Designing a minibinder against TraD

This site on TraD, a conjugal transfer protein from Alphaproteobacteria, poses a problem of mixed chemistry. Its strands and loops set nonpolar side chains beside charged ones, so a binder must cover greasy surface without stranding polar groups away from water.

Target sequence, possibly a single domain: MPRTTLAERQERLAQQRARLSLEENRLREAERKARTRRLIEAGGLVDKAGLLGLRSNILYGGLLSLAQASADPDRLARWSIAGGQAFDRDAKARAAGREPLILTAAQPLATAAATRLRALGFRWSKVLSHWEGVALYDEVKLLADELGASLRRVAAPTPADGSVDATEERA

Starting 69-residue minibinder: SRSSRFPVPSDEQYDWLNERGDRIIRAARRKGYSEDDGYDAVRRFFRMVYGGPDSDADFDRWRDRFRRR

Folding the sequences together gives this model.
């Protein structure tokens, strides 16, 4: 019967400690990234609510009032319903023929053109060097032709079957 | 009516998403963007195509279910 030497047991322990240290570092990095993303998402909700353009004092004062009101569980329940209804309306608008689109221009767009694309829900992707968004093709096509830009539908494979849960959204 | 879960992609959709994600990451590296910029671009593109969960943490968990297939 072979017996593990003390040196072999110490080496296995050192290897286990090294693996655990790597896992801890990955968890700490994931936690930092998750917090940053939550802050960005909250700013996105401020934008969706139409509040991004408020002056800072007005926005902060409004958020302080929101925080005080959040102590009331009946109000939280009403906000949850209202928020869910707003998300459902956004989802229904997507189902009304809005689709993922890519707009590519040969040269940088003028500020006015970029503003019009952002109003249609497009965002510039610095990594991909194009404009991307979810919109109605025919609305964006008019602007793309005006700008001399190409407009493409995303050629993603269609689902193999319908979503199992998509039927609840149609009810 | 309760909100539904997001669809599980077919094998073809999973492969398409992974290949596009790899292209986006390589593009970010070529242009000298951070690794986080690359992952953010991947999420935005996938979210544009599929919708997906709104939070990045929920999105990453949803996307991980594709990989277990």
């Amino acid at each position: 019967m072979p017996r593990t030497t003390l040196a072999e047991r110490q080496e296995r322990l050192a290897q286990q400690r090294a693996r655990l240290s790597l896992e801890e570092n990955r968890l700490r990095e994931a936690e930092r990234k998750a917090r940053t993303r939550r802050l960005i998402e909250a700013g996105g909700l401020v934008d969706k609510a139409g509040l991004l353009g408020l002056r800072s004092n007005i926005l902060y004062g409004g958020l302080l009032s929101l925080a005080q009101a959040s102590a009331d569980p009946d109000r939280l329940a009403r906000w949850s319903i209202a928020g869910g209804q707003a998300f459902d309306r956004d989802a229904k608008a997507r189902a009304a023929g809005r689709e993922p689109l890519i707009l590519t221009a040969a040269q940088p767009l003028a500020t006015a053109a970029a503003t019009r694309l952002r109003a249609l829900g497009f965002r510039w992707s610095k990594v991909l060097s194009h404009w991307e968004g979810v919109a109605l093709y025919d609305e964006v096509k008019l602007l793309a032709d005006e700008l001399g830009a190409s407009l493409r539908r995303v050629a993603a494979p269609t689902p193999a079957d319908g979503s199992v849960d998509a039927t609840e959204e149609r009810a | 009516s309760r909100s539904s879960r997001f669809p599980v992609p077919s094998d073809e959709q999973y492969d398409w998403l992974n290949e596009r994600g790899d292209r986006i990451i390589r593009a970010a590296r070529r242009k000298g963007y951070s690794e986080d910029d690359g992952y953010d671009a991947v999420r935005r593109f996938f979210r544009m195509v599929y919708g997906g969960p709104d939070s990045d943490a929920d999105f990453d968990r949803w996307r991980d279910r594709f990989r277990r297939r």

All structures and binding effects here are inferred by computation, not observed. Each trial mutates the best binder so far, called the reference. Residues numbered 100 or higher belong to the target, and the rest to the binder.

Trial 1. What do A28Y, R43D, V49L and S55K do together? Ala28 in helix 1 rests on target Val127, and Val49 in helix 2 grazes Pro100, Val154 and Ala156. Arg43 and Ser55 make no lasting contact.

Prediction: A large loss, with no reliable placement of the binder. Tyrosine may be too bulky beside Val127, but no mutation is tested separately.

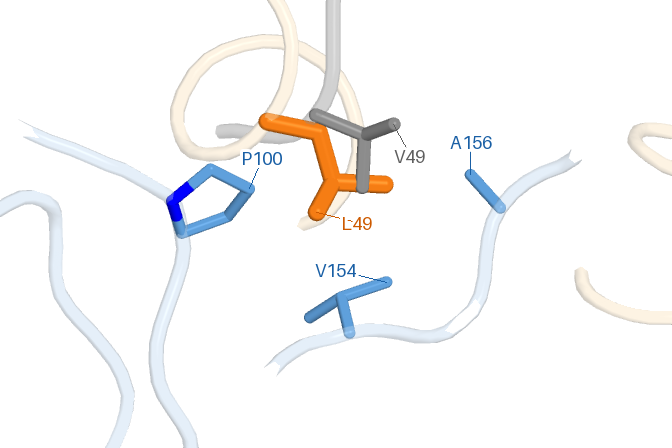
V49L overlaid on the earlier pose near target Pro100, Val154 and Ala156, with the old side chain gray, the new orange and the target blue. These views use one predicted model apiece and draw its polar contacts as dashes; the discussion ignores those that don't recur across predictions.

Trial 2. Arg44 in helix 2 brushes target Glu132. What follows from reversing its charge with R44E?

Prediction: A gain, and R44E enters the reference. The binder shifts, leaving Glu44 in light contact with Arg123 and Glu132. An acid may suit Arg123, though such faint contacts do not settle the cause.

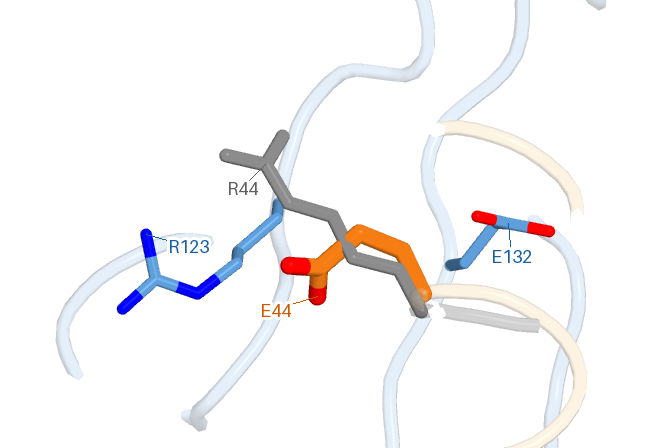
R44E beside target Arg123 and Glu132.

Trial 3. Met48 in helix 2 lies against target Pro100, Glu132 and Gly133. How does M48F fare?

Prediction: The result is a loss. The ring keeps those contacts and adds Leu101, Ile102 and Val154, but binder Asp37 loses its salt bridge to Lys126. Fitting the rigid ring may carry a cost elsewhere.

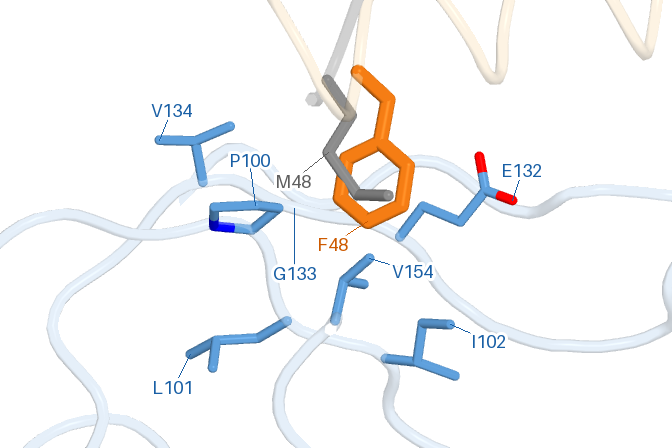
M48F among target Pro100, Leu101, Ile102, Glu132 and Val154.

Trial 4. What comes of S4N, Q13I, M48Y and Y50T? Ser4 has no stable partner, Gln13 touches target Pro159, and Met48 covers Pro100, Glu132 and Gly133. Tyr50 meets Pro159 and hydrogen-bonds to the Pro157 backbone.

Prediction: A large loss, without a dependable pose. Threonine is probably too short to keep tyrosine's hydrogen bond, though the other mutations may contribute.

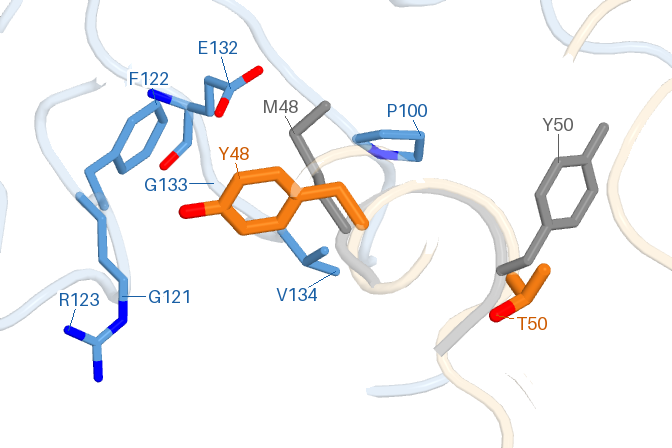
M48Y and Y50T overlaid on the earlier pose near target Pro100, Arg123 and Glu132.

Trial 5. How do W16L, E44K, F45R and Y50F combine? Trp16 in helix 1 spans target Val154, Ala156 and Pro157. Glu44 and Phe45 skim the area around Glu132, and Tyr50 bonds to the Pro157 backbone.

Prediction: They bring a large loss. Arg45 forms a salt bridge with Glu132, but Leu16 keeps only Pro157, and Phe50, lacking the hydroxyl, disengages. The lost packing and hydrogen bond plausibly outweigh the new charge pair.

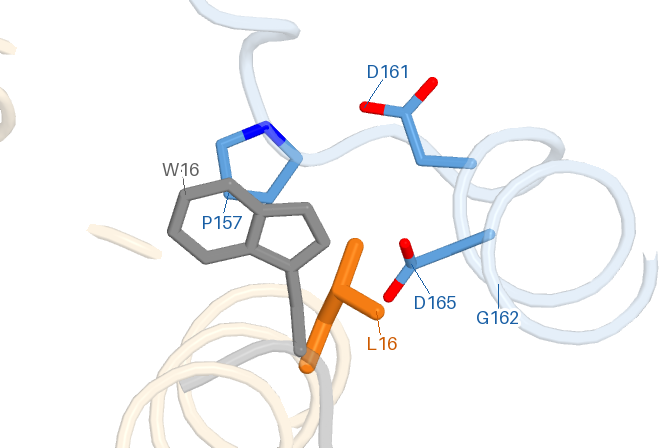
W16L near target Pro157 and Asp161, with the old binder overlaid on the new pose.

Trial 6. What about S3N, P9W, W16L and M48V? Loop residues Ser3 and Pro9 lack steady partners, while Trp16 and Met48 cover the target patches around Pro157 and Pro100, respectively.

Prediction: The loss is large. Leu16 only grazes Pro157, Val48 gives up Pro100, and the binder shifts. Shrinking both nonpolar side chains is a likely cause, with their shares unknown.

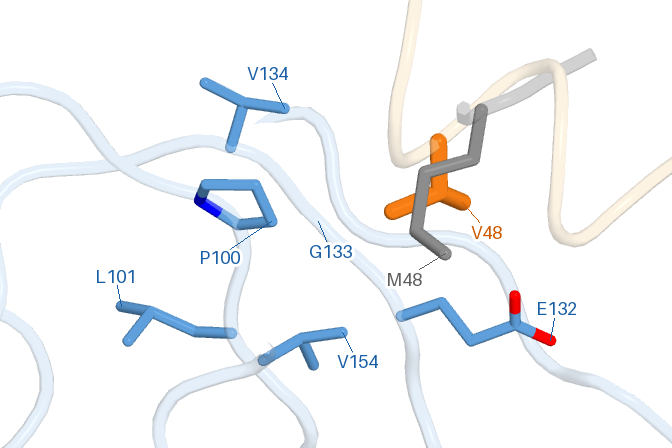
M48V near target Pro100, Glu132 and Gly133.

Trial 7. What happens with P7I, Q13W, W16M and M48N? Pro7 brushes target Asp161 and Gln13 meets Pro159, while Trp16 and Met48 occupy their patches around Pro157 and Pro100.

Prediction: A large loss follows. Ile7 and Trp13 find no partner, and Met16 retains only Pro157. Asn48 hydrogen-bonds to Glu132 but leaves Pro100, suggesting that a polar contact does not repay the combined loss of packing.

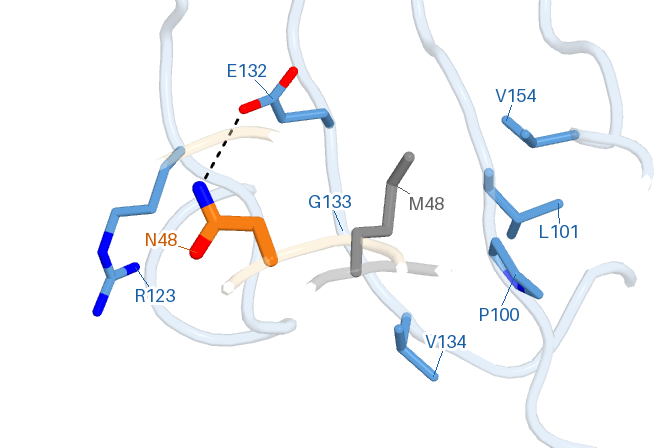
M48N near target Pro100, Arg123 and Glu132.

Trial 8. Ile24 in helix 1 sits against target Leu128. What does the isomer swap I24L do?

Prediction: It causes a large loss. Leu24 scarcely reaches Leu128, and binder Ala28 leaves Val127 as the pose shifts. Size is unchanged, so the position of the branch probably matters.

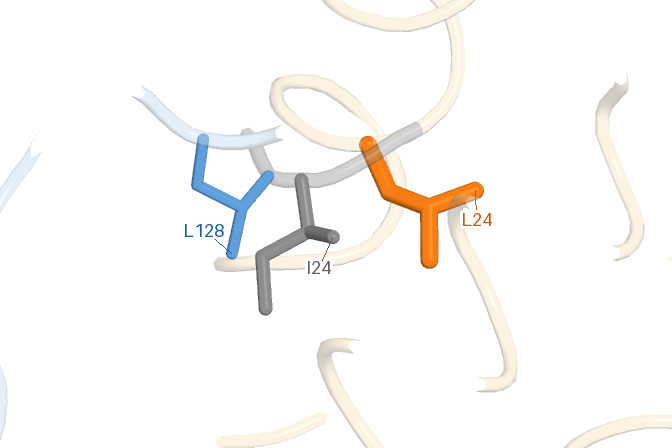
I24L beside target Leu128, with the old binder overlaid on the new pose.

Trial 9. Glu44 lightly touches target Arg123 and Glu132. What is the effect of shortening it with E44D?

Prediction: Essentially no change, so Glu44 stays. Asp44 forms a salt bridge with Arg123, and binder Phe45 settles on Val154. The cost of taking charges out of water may offset their attraction.

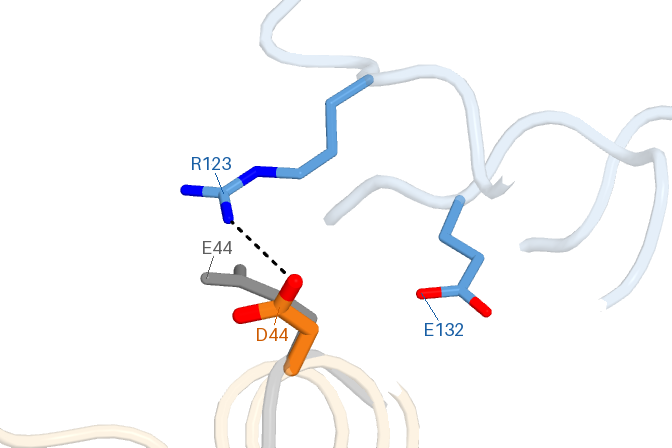
E44D beside target Arg123 and Glu132.

Trial 10. Trp16 lies across target Val154, Ala156 and Pro157. How does W16N fare alone?

Prediction: A large loss results. Asn16 merely brushes Pro157, and the binder adopts a different pose. A small polar amide apparently cannot replace a broad ring on this nonpolar stretch.

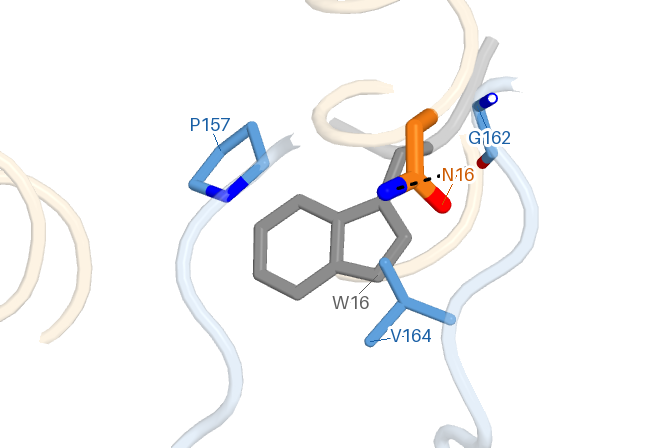
W16N near target Pro157, Gly162 and Val164, with the old binder overlaid on the new pose.

Trial 11. Ser4, in the opening loop, has no persistent target contact. What does S4A do?

Prediction: The outcome is neutral, and the reference stands. Ala4 is also unengaged, so the hydroxyl seems dispensable.

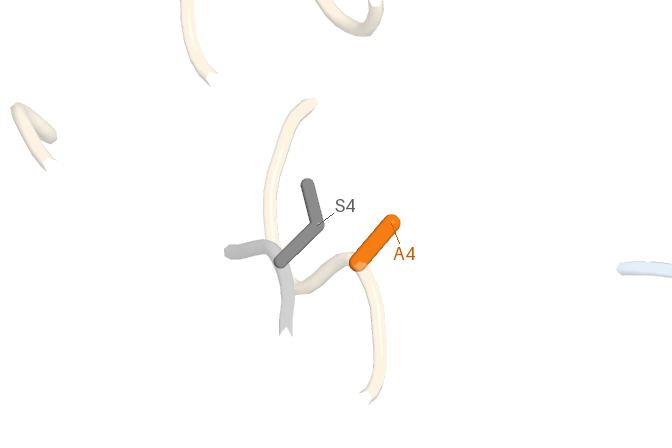
S4A, with the old binder overlaid on the new pose and no target residue close enough to draw.

Trial 12. What follows from E12Q, W16A, D37M and A41G? Glu12 and Trp16 both touch target Pro157. In helix 2, Asp37 forms a salt bridge with Lys126, and Ala41 meets Val127.

Prediction: A large loss, with no trustworthy pose. Removing a ring and a charge pair could each contribute, as could glycine loosening the helix.

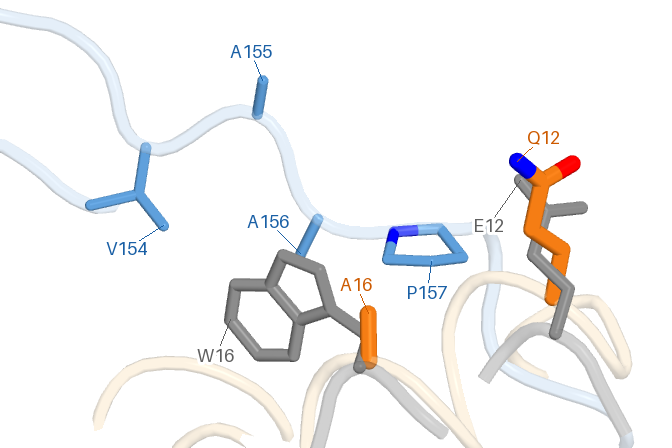
W16A and E12Q overlaid on the earlier pose near target Val154, Ala155, Ala156 and Pro157.

Trial 13. Phe45 in helix 2 skims target Ile102, Glu132 and Val154. What does F45H bring?

Prediction: It brings a loss. His45 hydrogen-bonds to Glu132 but drops the light nonpolar contacts. A more polar ring may be a poorer match for these surroundings.

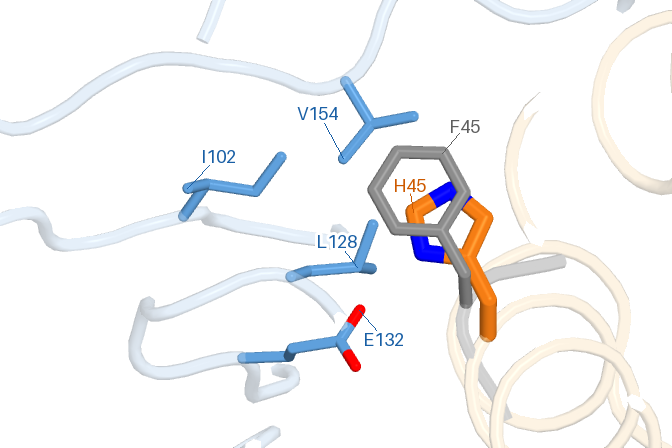
F45H among target Ile102, Leu128, Glu132 and Val154.

Trial 14. How do P9L, N18S, R20Q and E44R fare? Of the original residues, only Glu44 reaches the target, brushing Arg123 and Glu132.

Prediction: Little changes, and none is kept. Arg44 grazes Glu132 while binder Gln13, Trp16 and Asp37 add packing in a shifted pose. Undoing R44E has no net cost here, so any preference for an acid seems to depend on context.

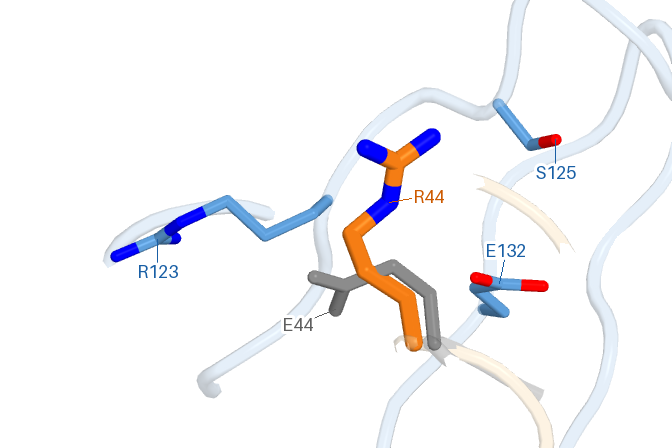
E44R near target Arg123, Ser125 and Glu132.

Trial 15. What do R5E, V8L, M48F and P53E do? Arg5 grazes target Pro159 and Asp161, Val8 grazes Ala160, and Pro53 has no regular partner. Met48 rests on Pro100, Glu132 and Gly133.

Prediction: Together they give a loss. Phe48 again reaches further across the strands, while Glu5 and Leu8 lose touch with the target. As in trial 3, wider contact at position 48 appears insufficient.

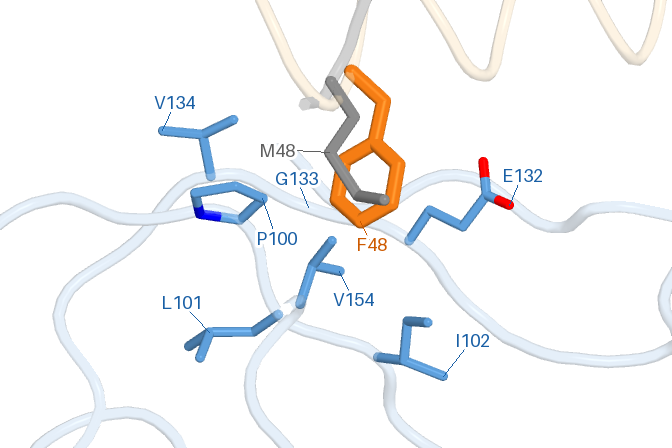
M48F among target Pro100, Ile102, Gly133 and Val154.

Trial 16. Tyr33, in the loop between helices 1 and 2, leans on target Lys126 and Val127. What happens with Y33F?

Prediction: No appreciable change, and Tyr33 remains. Phe33 keeps both contacts, suggesting that the ring does the work.

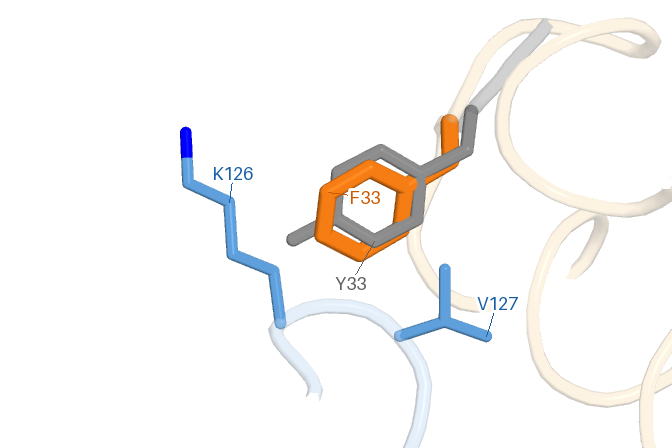
Y33F beside target Lys126 and Val127.

Trial 17. What comes of R20Q, A27I, F45Y and M48F? In helix 1, Arg20 lacks a steady partner and Ala27 just reaches target Val127 and Leu128. Phe45 skims Ile102, Glu132 and Val154, and Met48 covers Pro100, Glu132 and Gly133.

Prediction: A gain, and all four join the reference. Ile27 presses against Val127 and Leu128, Tyr45 meets Leu128, and Phe48 adds Leu101, Ile102 and Val154. In the shifted pose, binder Gln13 hydrogen-bonds to the Pro157 backbone. Fuller packing around Leu128 may help accommodate Phe48, unfavorable alone, but no single mutation can take the credit.

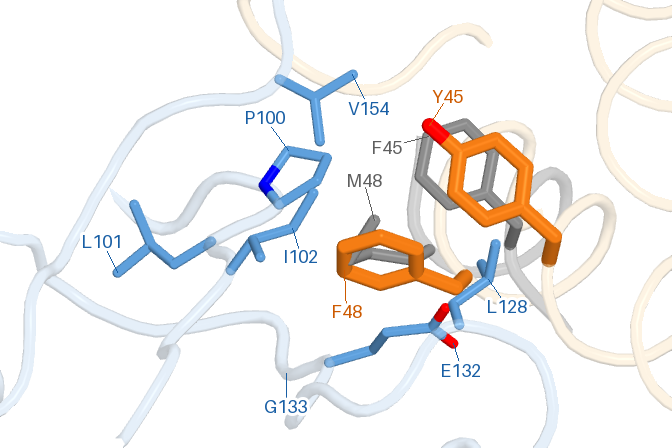
M48F and F45Y among target Pro100, Ile102, Leu128 and Glu132.

Trial 18. Arg2, in the opening loop, makes no sustained target contact. What does R2F do?

Prediction: The result is level with the reference, which stays. The pose shifts, but Phe2 finds no partner, so its ring presumably has nothing to add.

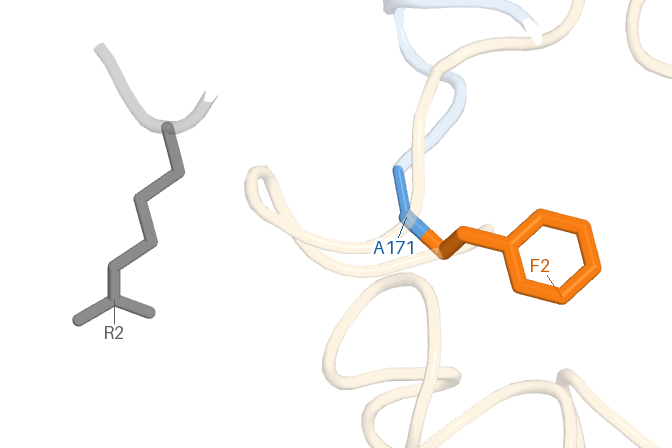
R2F with target Ala171, the old binder overlaid on the new pose.

The best design comes from trial 17. It carries R20Q, A27I, R44E, F45Y and M48F, has a confidently modelled interface, and represents a large predicted gain over the start.

Final sequence: SRSSRFPVPSDEQYDWLNEQGDRIIRIARRKGYSEDDGYDAVREYFRFVYGGPDSDADFDRWRDRFRRR

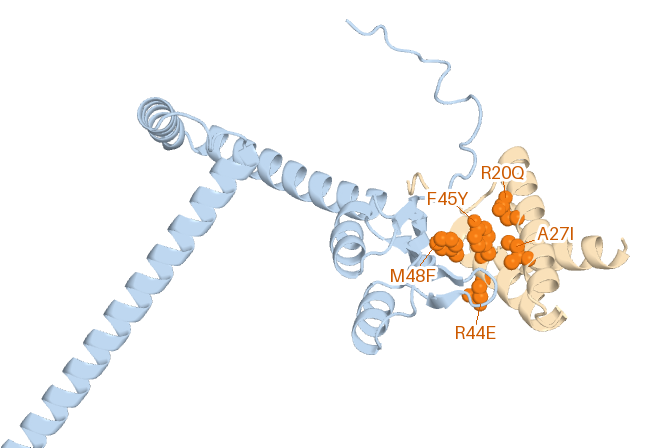
The final complex, with the target pale blue, the binder pale orange and side chains that differ from the start as orange spheres.

The predictions favor closely fitted nonpolar side chains on three target patches. The stretch from Val154 to Pro157 wants the broad ring of binder Trp16. The loop bearing Val127 and Leu128 favors the branching of Ile24, joined in the best design by Ile27, Tyr45, small Ala28 and Ala41, and a ring at position 33. The strands around Pro100 accept Met48, or Phe48 when R20Q, A27I and F45Y accompany it.

Polar contacts complete the modelled interface. Binder Gln13 hydrogen-bonds to the Pro157 backbone, and Lys31 to Ser129 and the Val127 backbone. Asp37 pairs with Lys126 and Glu44 with Arg123, although position 44 tolerates alternatives. The predictions argue against shrinking Trp16, moving the branch of Ile24, introducing Phe48 alone, or trading nonpolar contact at positions 45 and 48 for a polar bond to target Glu132.